# Residue replacements in an antibody Fv designed against a ferredoxin-type protein

The target was a 2Fe-2S ferredoxin-type domain-containing protein from Bacillales.

Target sequence: MGLVQNQNKLEIQPIKGKLLLDAALQQGQDLKFKCRKGTCGVCTVKIEEGASHLHPPNDKEKKKLKMALNQGYRLACQSMIQ

Starting Fv, with heavy (HC) and light (LC) chains each numbered sequentially: VH: QVQLQESGPGLVKPSETLSLTCTVSGGSVSDGSADWGWIRQPPGKGLEWIGSIYNRESTDYNPSLKSRVTISVDTSKNQFSLKMNSMTAADTAVYYCARIDGYEISGPRFHFVDALAYWGQGTLVTVSS VL: QSALTQPPSVSGAPGQRVAISCTGSSAVDLEIFPVHWYQQLPRTAPKLLIYGNSYRPSGVPDRFSGSQSGTSASLVITGLQPEDEADYFCQSDDEDLDAPVFGTGTKVTVL

Predicted complex (target, then binder):
């Protein structure tokens, strides 16, 4: 999966059943985050490749990102890999 | 130009239910880029968030009020509403409805922020025996 | 125990500079969450003045500015005018409640 955060490109192998954030950290990727609760938005990433590996946005992502979801943005701390 | 107008009773008896409606003009309550909120202000005091509704049906409530608050949307009338059960004298306040807008910003920590962009004029609700 | 603390009042003469502080807490970490500011003129509804720490909505004069550093945020009014006499509220988010919280409010008096 290809992601972008703050102009930094990240590449992550999808791991079924893991949160995107946890998979990124386990694979040594420098993904910025703080709250892990879907409230602060620091973990926002744009999905460049592999969006089909993620479950649909949850309610916290819908509340925080709204129309940005249509531009491929997700909260890494809330996105579950399927 | 979005405008918001509260309507409802100015006087409520203790233990009764408050029902307020906010009529939206110049925009749609179904706008996917906006949330809709209720805020109150006791006379001479500060502001308290009551709750918000987004995606027409998803709600967030102030935990201190959650057990007695319901917010809903009526898309056919372009309105959203507040219902608050078991009113007491402590609930006497000016009640505001508001539109919550999202802003895309450039910054190292934030891409999107939400703020209370448009407010109704407010309606005083007095709870009196 | 307010989650966002503001001074009760500040005052200045016309043309002067005033600053209003907004201090967070452990639950309302201003390094994580943005600060917004609202102006409430007497007997009126609040009006959005600053969003995202420092951004001004269209129609807000540039003599109003916002900043955030550490656990504190500040609203600065330069060239203070009589019409600036109002209550000012900061607002941010409580991380644990996932909810907006308002500051205690500051009355600005123009002397």
């Amino acid at each position: 999966m290809g992601l972008v955060q703050n102009q930094n490109k990240l590449e992550i192998q999808p791991i079924k059943g893991k949160l995107l954030l946890d998979a990124a950290l386990q694979q040594g990727q420098d993904l910025k985050f703080k709250c892990r609760k879907g409230t602060c938005g620091v973990c926002t990433v744009k999905i460049e490749e592999g969006a089909s590996h993620l479950h649909p946005p949850n309610d916290k992502e819908k509340k925080k990102l709204k129309m940005a979801l249509n531009q491929g943005y997700r909260l890494a701390c809330q996105s579950m890999i399927q | 130009q979005v405008q918001l107008q509260e309507s409802g009773p100015g006087l409520v008896k203790p233990s009764e239910t408050l029902s307020l409606t906010c009529t939206v003009s110049g925009g749609s309550v179904s706008d996917g880029s906006a949330d809709w909120g209720w805020i109150r202000q006791p006379p001479g005091k500060g502001l308290e968030w009551i709750g918000s509704i987004y995606n027409r049906e998803s709600t967030d409530y102030n935990p201190s009020l959650k057990s007695r608050v319901t917010i809903s949307v009526d898309t056919s009338k372009n309105q959203f509403s507040l219902k608050m059960n078991s009113m007491t004298a402590a609930d006497t306040a000016v009640y505001y409805c508001a539109r919550i807008d999202g802003y895309e910003i450039s910054g190292p920590r934030f891409h999107f922020v939400d703020a209370l962009a448009y407010w109704g004029q407010g309606t005083l609700v007095t709870v009196s025996s | 125990q307010s989650a966002l603390t503001q001074p009760p009042s500040v005052s200045g003469a016309p043309g002067q500079r005033v600053a209003i502080s907004c201090t967070g807490s452990s639950a309302v970490d201003l390094e994580i969450f943005p600060v917004h500011w609202y102006q409430q003129l007497p007997r009126t509804a609040p009006k959005l003045l600053i969003y995202g720490n420092s951004y001004r909505p269209s129609g807000v004069p540039d003599r109003f500015s916002g900043s955030q550093s550490g656990t504190s945020a500040s609203l600065v009014i330069t060239g203070l005018q009589p019409e600036d006499e109002a209550d000012y509220f900061c607002q941010s988010d409580d991380e644990d409640l996932d909810a907006p919280v308002f500051g205690t409010g500051t009355k600005v008096t123009v002397l």

All structures and outcomes described here were computed, not measured in a laboratory.

## Round 1: alanine in place of HC Gly102, valine in place of LC Asp98

In our computational screen, these replacements were predicted to weaken binding. LC Asp98 had touched target Thr39 and formed salt bridges with target Lys60 and Lys63, whereas the glycine had no stable partner. Lost charge pairing was a plausible cause, but the variant could not be placed reliably, and neither replacement was tested alone.

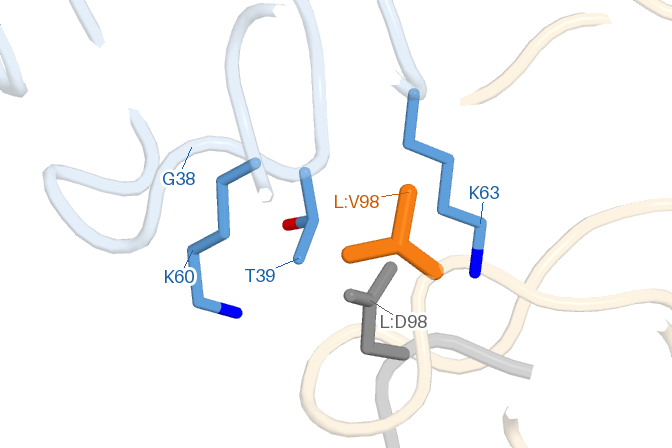
Valine (orange) in place of LC Asp98 (gray), overlaid on the earlier pose, with target Thr39, Lys60 and Lys63 (blue). Here and below, any dashes link polar atoms that lie close in one sampled model; a bond that most other predictions lack is treated as absent in the text.

## Round 2: isoleucine in place of HC Phe112, glutamate in place of LC Asp98

According to the prediction, this pair made the binder worse at holding the target. HC Phe112 had rested against target Ala68 and Tyr73, and the variant's contacts were uncertain. Hydrophobicity and charge were both preserved, suggesting that the ring's shape, the acid's length or both mattered.

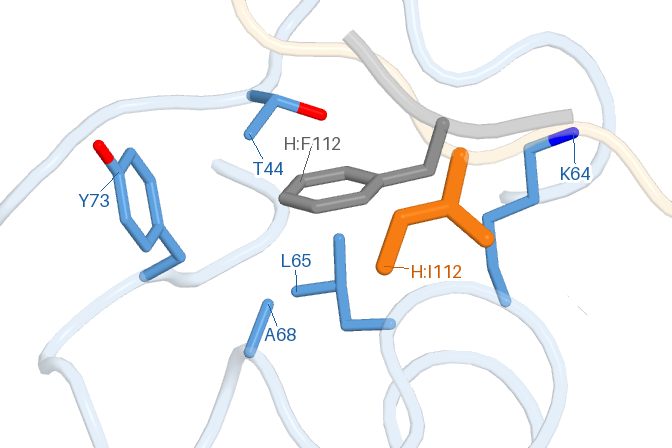
Isoleucine in place of HC Phe112, with target Thr44, Leu65, Ala68 and Tyr73.

## Round 3: phenylalanine in place of HC Pro108

This replacement within CDR-H3 had an essentially neutral predicted influence on binding. Both residues only grazed target Asn6, so the aromatic ring apparently found little to cover. HC Asp60 also lost its packing against target Lys63. The starting sequence remained the working design.

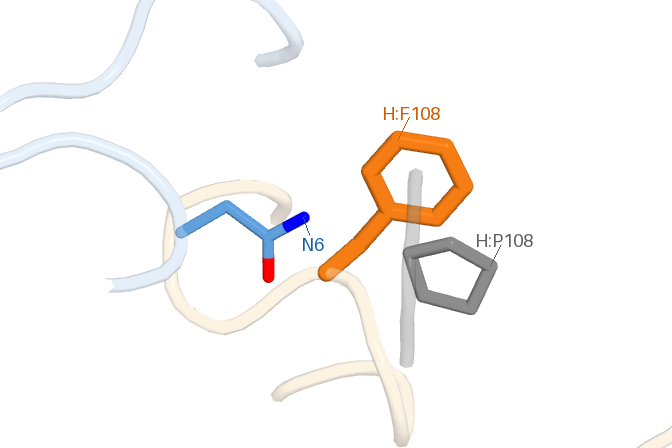
Phenylalanine in place of HC Pro108, with target Asn6.

## Round 4: aspartate in place of HC Gly32, proline in place of LC Ile32

In our screen, this combination was predicted to weaken binding. The glycine had brushed target Met67, and the isoleucine had lain against target Lys34 and Cys40. Both replacements restrict the backbone and may have distorted their loops, although no dependable structure emerged to show this.

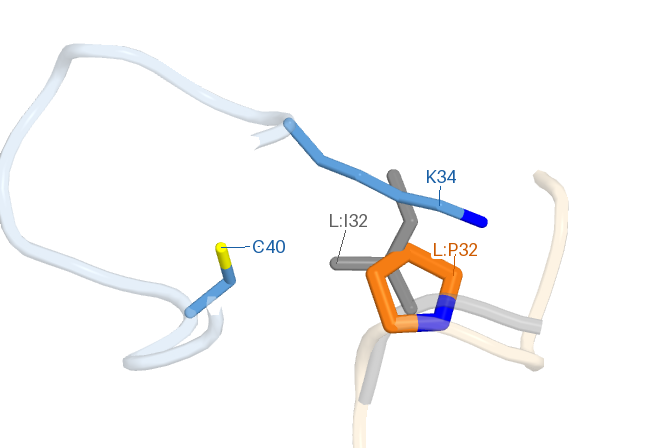
Proline in place of LC Ile32, overlaid on the earlier pose, with target Lys34 and Cys40.

## Round 5: valine in place of HC Ser33, serine in place of LC Phe33

According to the prediction, these replacements loosened the binder's hold. HC Ser33 had scarcely reached target Met67, while LC Phe33 had covered target Thr39 and Cys40. Losing that ring seemed the likelier cause, but the new pose was uncertain and the two effects were inseparable.

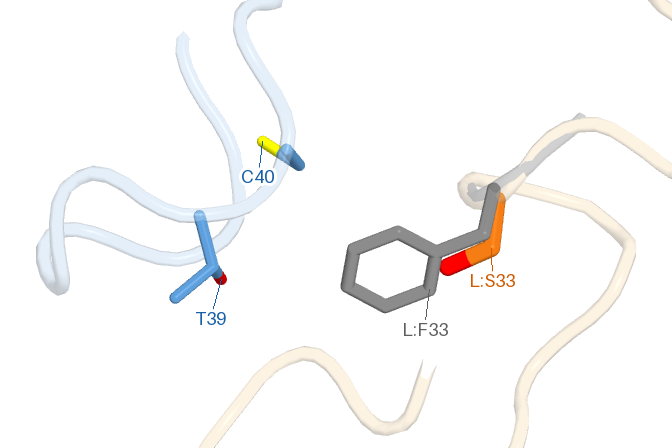
Serine in place of LC Phe33, overlaid on the earlier pose, with target Thr39 and Cys40.

## Round 6: leucine in place of HC Gly102

This replacement within CDR-H3 was predicted to favor binding, and it entered the working design. Where glycine had made no lasting contact, leucine settled against target Leu65 and Lys66. Along the same loop, HC Phe110 reached target Val42, HC His111 hydrogen-bonded to target Tyr73, and HC Phe112 met target Thr44. Elsewhere, LC Ile32 left target Lys34. The leucine probably filled a gap and helped seat the loop.

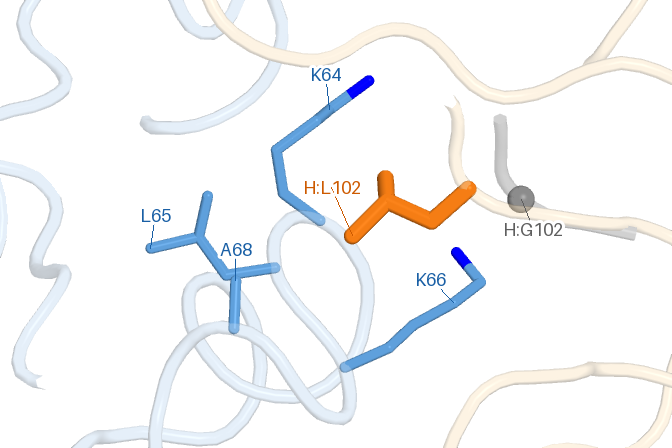
Leucine in place of HC Gly102, with target Leu65 and Lys66.

## Round 7: glutamate in place of HC Asp114

In our screen, this replacement was predicted to weaken binding greatly. The aspartate had formed a salt bridge with target Lys66, whereas glutamate gave no trustworthy pose. Because the charge was unchanged, the site probably could not accommodate the extra methylene group.

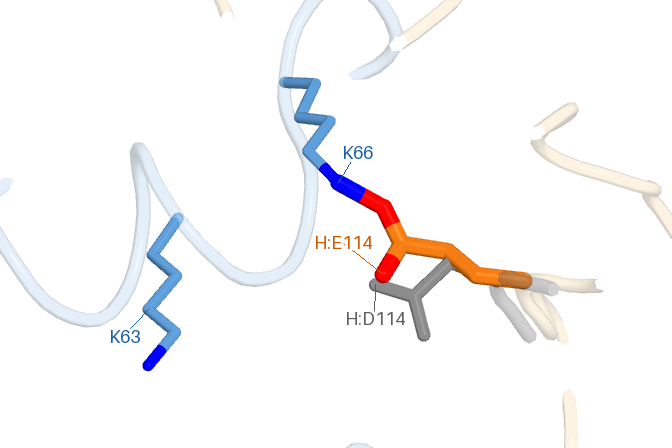
Glutamate in place of HC Asp114, with target Lys63 and Lys66.

## Round 8: alanine in place of HC Leu102, glycine in place of HC Phe112

According to the prediction, this pair made the binder far worse at holding the target. The leucine had contacted target Leu65 and Lys66, and the phenylalanine had spanned target Thr44, Leu65, Ala68 and Tyr73. Trimming both presumably removed much of the loop's hydrophobic footing, though the resulting complex could not be modelled with confidence.

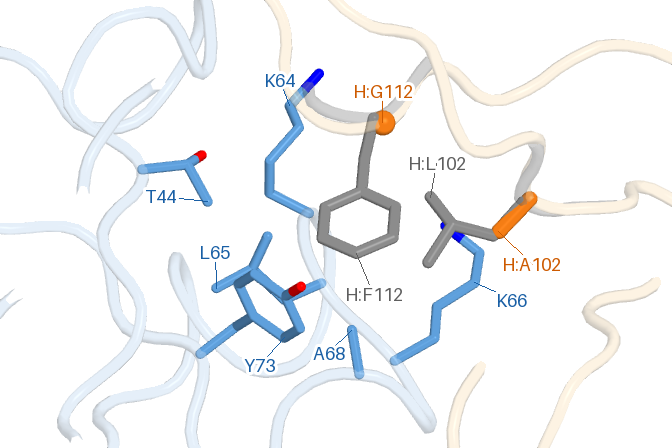
Alanine in place of HC Leu102 and glycine in place of HC Phe112, overlaid on the earlier pose, with target Thr44, Leu65, Lys66, Ala68 and Tyr73.

## Round 9: leucine in place of LC Ile32

This replacement within CDR-L1 had a roughly neutral predicted influence on binding and was not kept. Leucine retained the contact with target Cys40 and added target Lys34, while LC Glu95 stopped packing against target Lys37. The gain and loss may have cancelled.

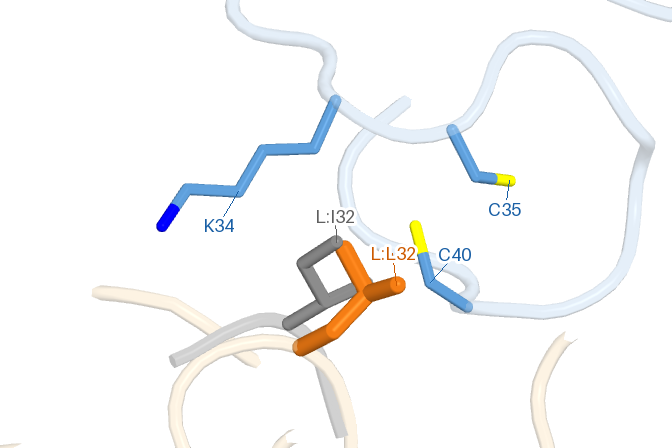
Leucine in place of LC Ile32, with target Lys34, Cys35 and Cys40.

## Round 10: leucine in place of HC Gly32, phenylalanine in place of LC Ile32

In our screen, these replacements were predicted to strengthen binding, and both were carried forward. The glycine's backbone hydrogen bond with target Met67 gave way to glancing leucine contacts with target Lys66 and Met67. Phenylalanine leaned on target Lys34, whereas isoleucine had touched target Cys40. Packing was also lost between HC Phe110 and target Val42, and between LC Glu95 and target Lys37. These contacts did not explain the improvement.

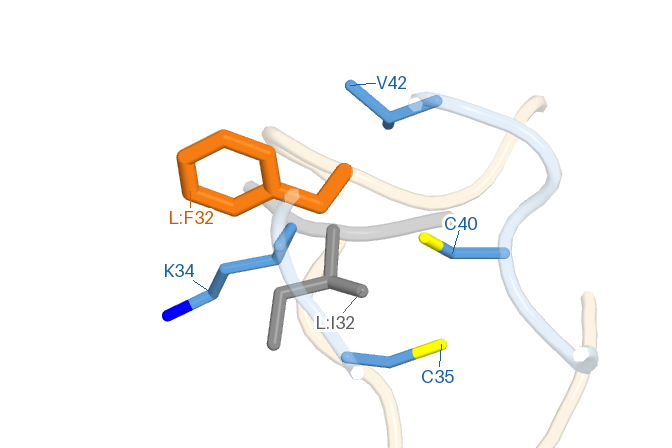
Phenylalanine in place of LC Ile32, with target Lys34, Cys40 and Val42.

## Round 11: leucine in place of HC Asn55

According to the prediction, this replacement made the binder better at holding the target, and it was retained. Asparagine had only skimmed target Lys62, but leucine lay against both Lys62 and Lys66. Lysine's charge sits at the end of a hydrocarbon stem, which likely suited a nonpolar neighbor. The gain came even though HC Leu102 lost its contacts with target Leu65 and Lys66.

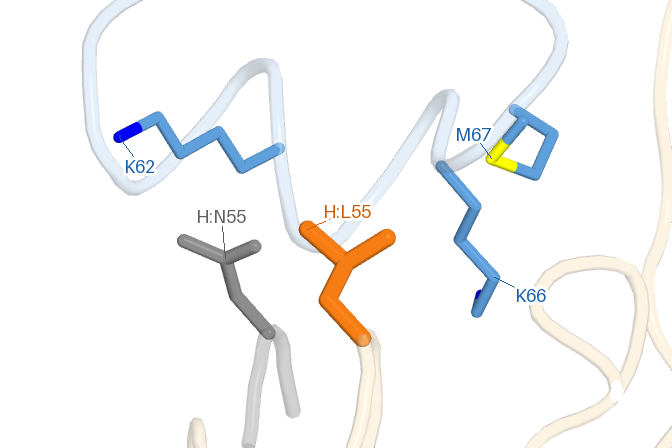
Leucine in place of HC Asn55, with target Lys62, Lys66 and Met67.

## Round 12: serine in place of HC Asp35, tyrosine in place of LC Phe33

Together, these replacements within the binding region were predicted to favor binding, and both joined the working design. Tyrosine preserved the ring's contacts with target Thr39 and Cys40 and added a hydrogen bond to that threonine. Serine gave up the aspartate's salt bridge and hardly reached target Lys66, but HC Tyr54 now met that lysine and HC Leu55 reached target Met67. These gains may have outweighed the lost ion pair.

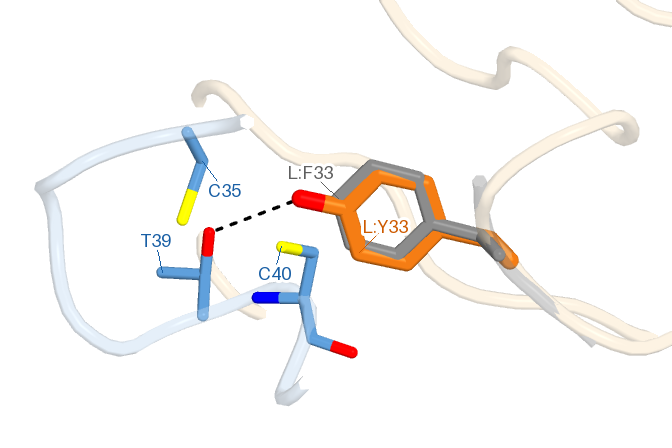
Tyrosine in place of LC Phe33, with target Cys35, Thr39 and Cys40.

## Round 13: tryptophan in place of HC Tyr54

In our screen, this replacement was predicted to weaken binding sharply. Tyrosine had contacted target Lys63 and Lys66, but tryptophan kept only the former. HC Leu55 lost target Lys66 and Met67, although HC Leu102 regained that lysine. The bulkier indole may have displaced its neighbor in CDR-H2.

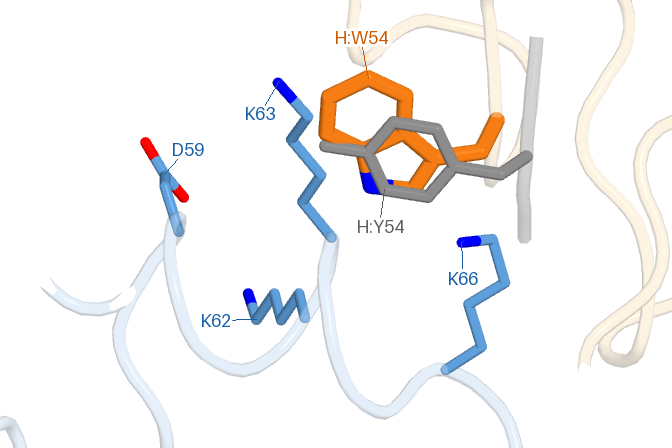
Tryptophan in place of HC Tyr54, with target Lys62, Lys63 and Lys66.

## Round 14: glycine in place of HC Leu55, phenylalanine in place of LC Tyr33

According to the prediction, this pair left the binder with a much poorer hold. Glycine kept none of the leucine's contacts with target Lys62, Lys66 and Met67, and phenylalanine retained target Cys40 but lost Thr39. Both salt bridges to target Lys37 also disappeared. Renewed packing by HC Leu102 and a salt bridge from LC Asp29 to target Lys34 apparently could not compensate.

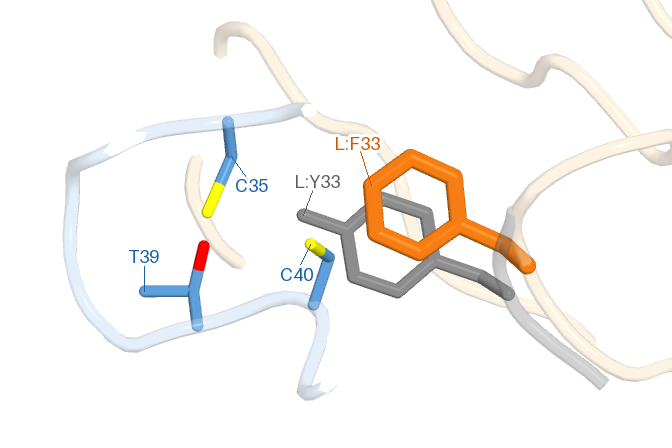
Phenylalanine in place of LC Tyr33, with target Cys35, Thr39 and Cys40.

## Round 15: serine in place of LC Tyr33, threonine in place of LC Asp98

These replacements within the binding region were predicted to disfavor binding strongly. Serine lost the tyrosine's contacts with target Thr39 and Cys40. Threonine still touched target Thr39 but, being uncharged, could not reproduce the salt bridges with target Lys60 and Lys63. HC Leu55 also lost its packing, suggesting disruption across both chains despite some new contacts elsewhere.

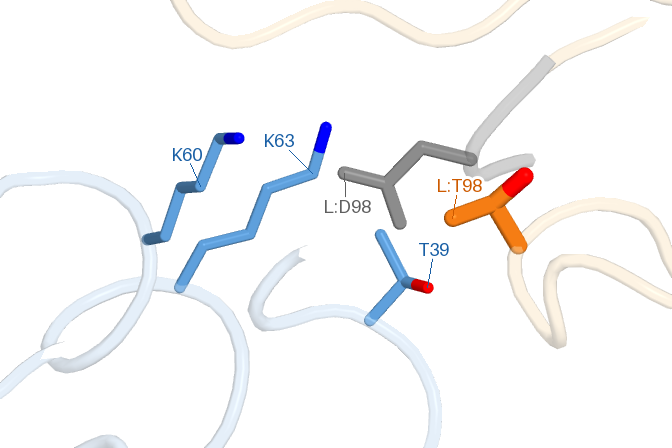
Threonine in place of LC Asp98, with target Thr39, Lys60 and Lys63.

## The final design and what the predictions favored

The best design emerged from round 12 and was predicted to bind far better than the start. It carried leucine in place of HC Gly32, Asn55 and Gly102, serine in place of HC Asp35, phenylalanine in place of LC Ile32, and tyrosine in place of LC Phe33.

Final sequence: VH: QVQLQESGPGLVKPSETLSLTCTVSGGSVSDLSASWGWIRQPPGKGLEWIGSIYLRESTDYNPSLKSRVTISVDTSKNQFSLKMNSMTAADTAVYYCARIDLYEISGPRFHFVDALAYWGQGTLVTVSS VL: QSALTQPPSVSGAPGQRVAISCTGSSAVDLEFYPVHWYQQLPRTAPKLLIYGNSYRPSGVPDRFSGSQSGTSASLVITGLQPEDEADYFCQSDDEDLDAPVFGTGTKVTVL

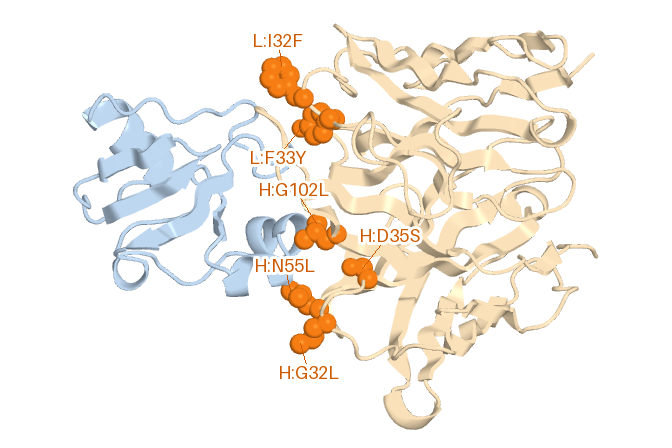
The final complex, with the target pale blue, the binder pale orange and side chains differing from the start as orange spheres.

The predictions favored meeting the target's lysines with both charge and nonpolar surface. Acids paired with their tips: HC Asp114 with target Lys66, HC Asp60 with target Lys63, LC Asp98 with target Lys60 and Lys63, and LC Glu95 and Asp96 with target Lys37. HC Tyr54, HC Leu55 and LC Phe32 supplied packing against the lysines.

They also favored an aromatic HC Phe112 on the patch around target Leu65 and Tyr73, with HC His111 hydrogen-bonding alongside, and a hydroxyl-bearing ring, LC Tyr33, at target Thr39 and Cys40. Leucine was preferred to glycine at HC position 102, although its direct contacts did not persist.

The predictions argued against lengthening HC Asp114 or enlarging HC Tyr54. On the evidence of paired replacements only, they also discouraged altering LC Asp98, placing proline at LC position 32, or cutting back HC Leu55, HC Leu102, HC Phe112 or LC Tyr33.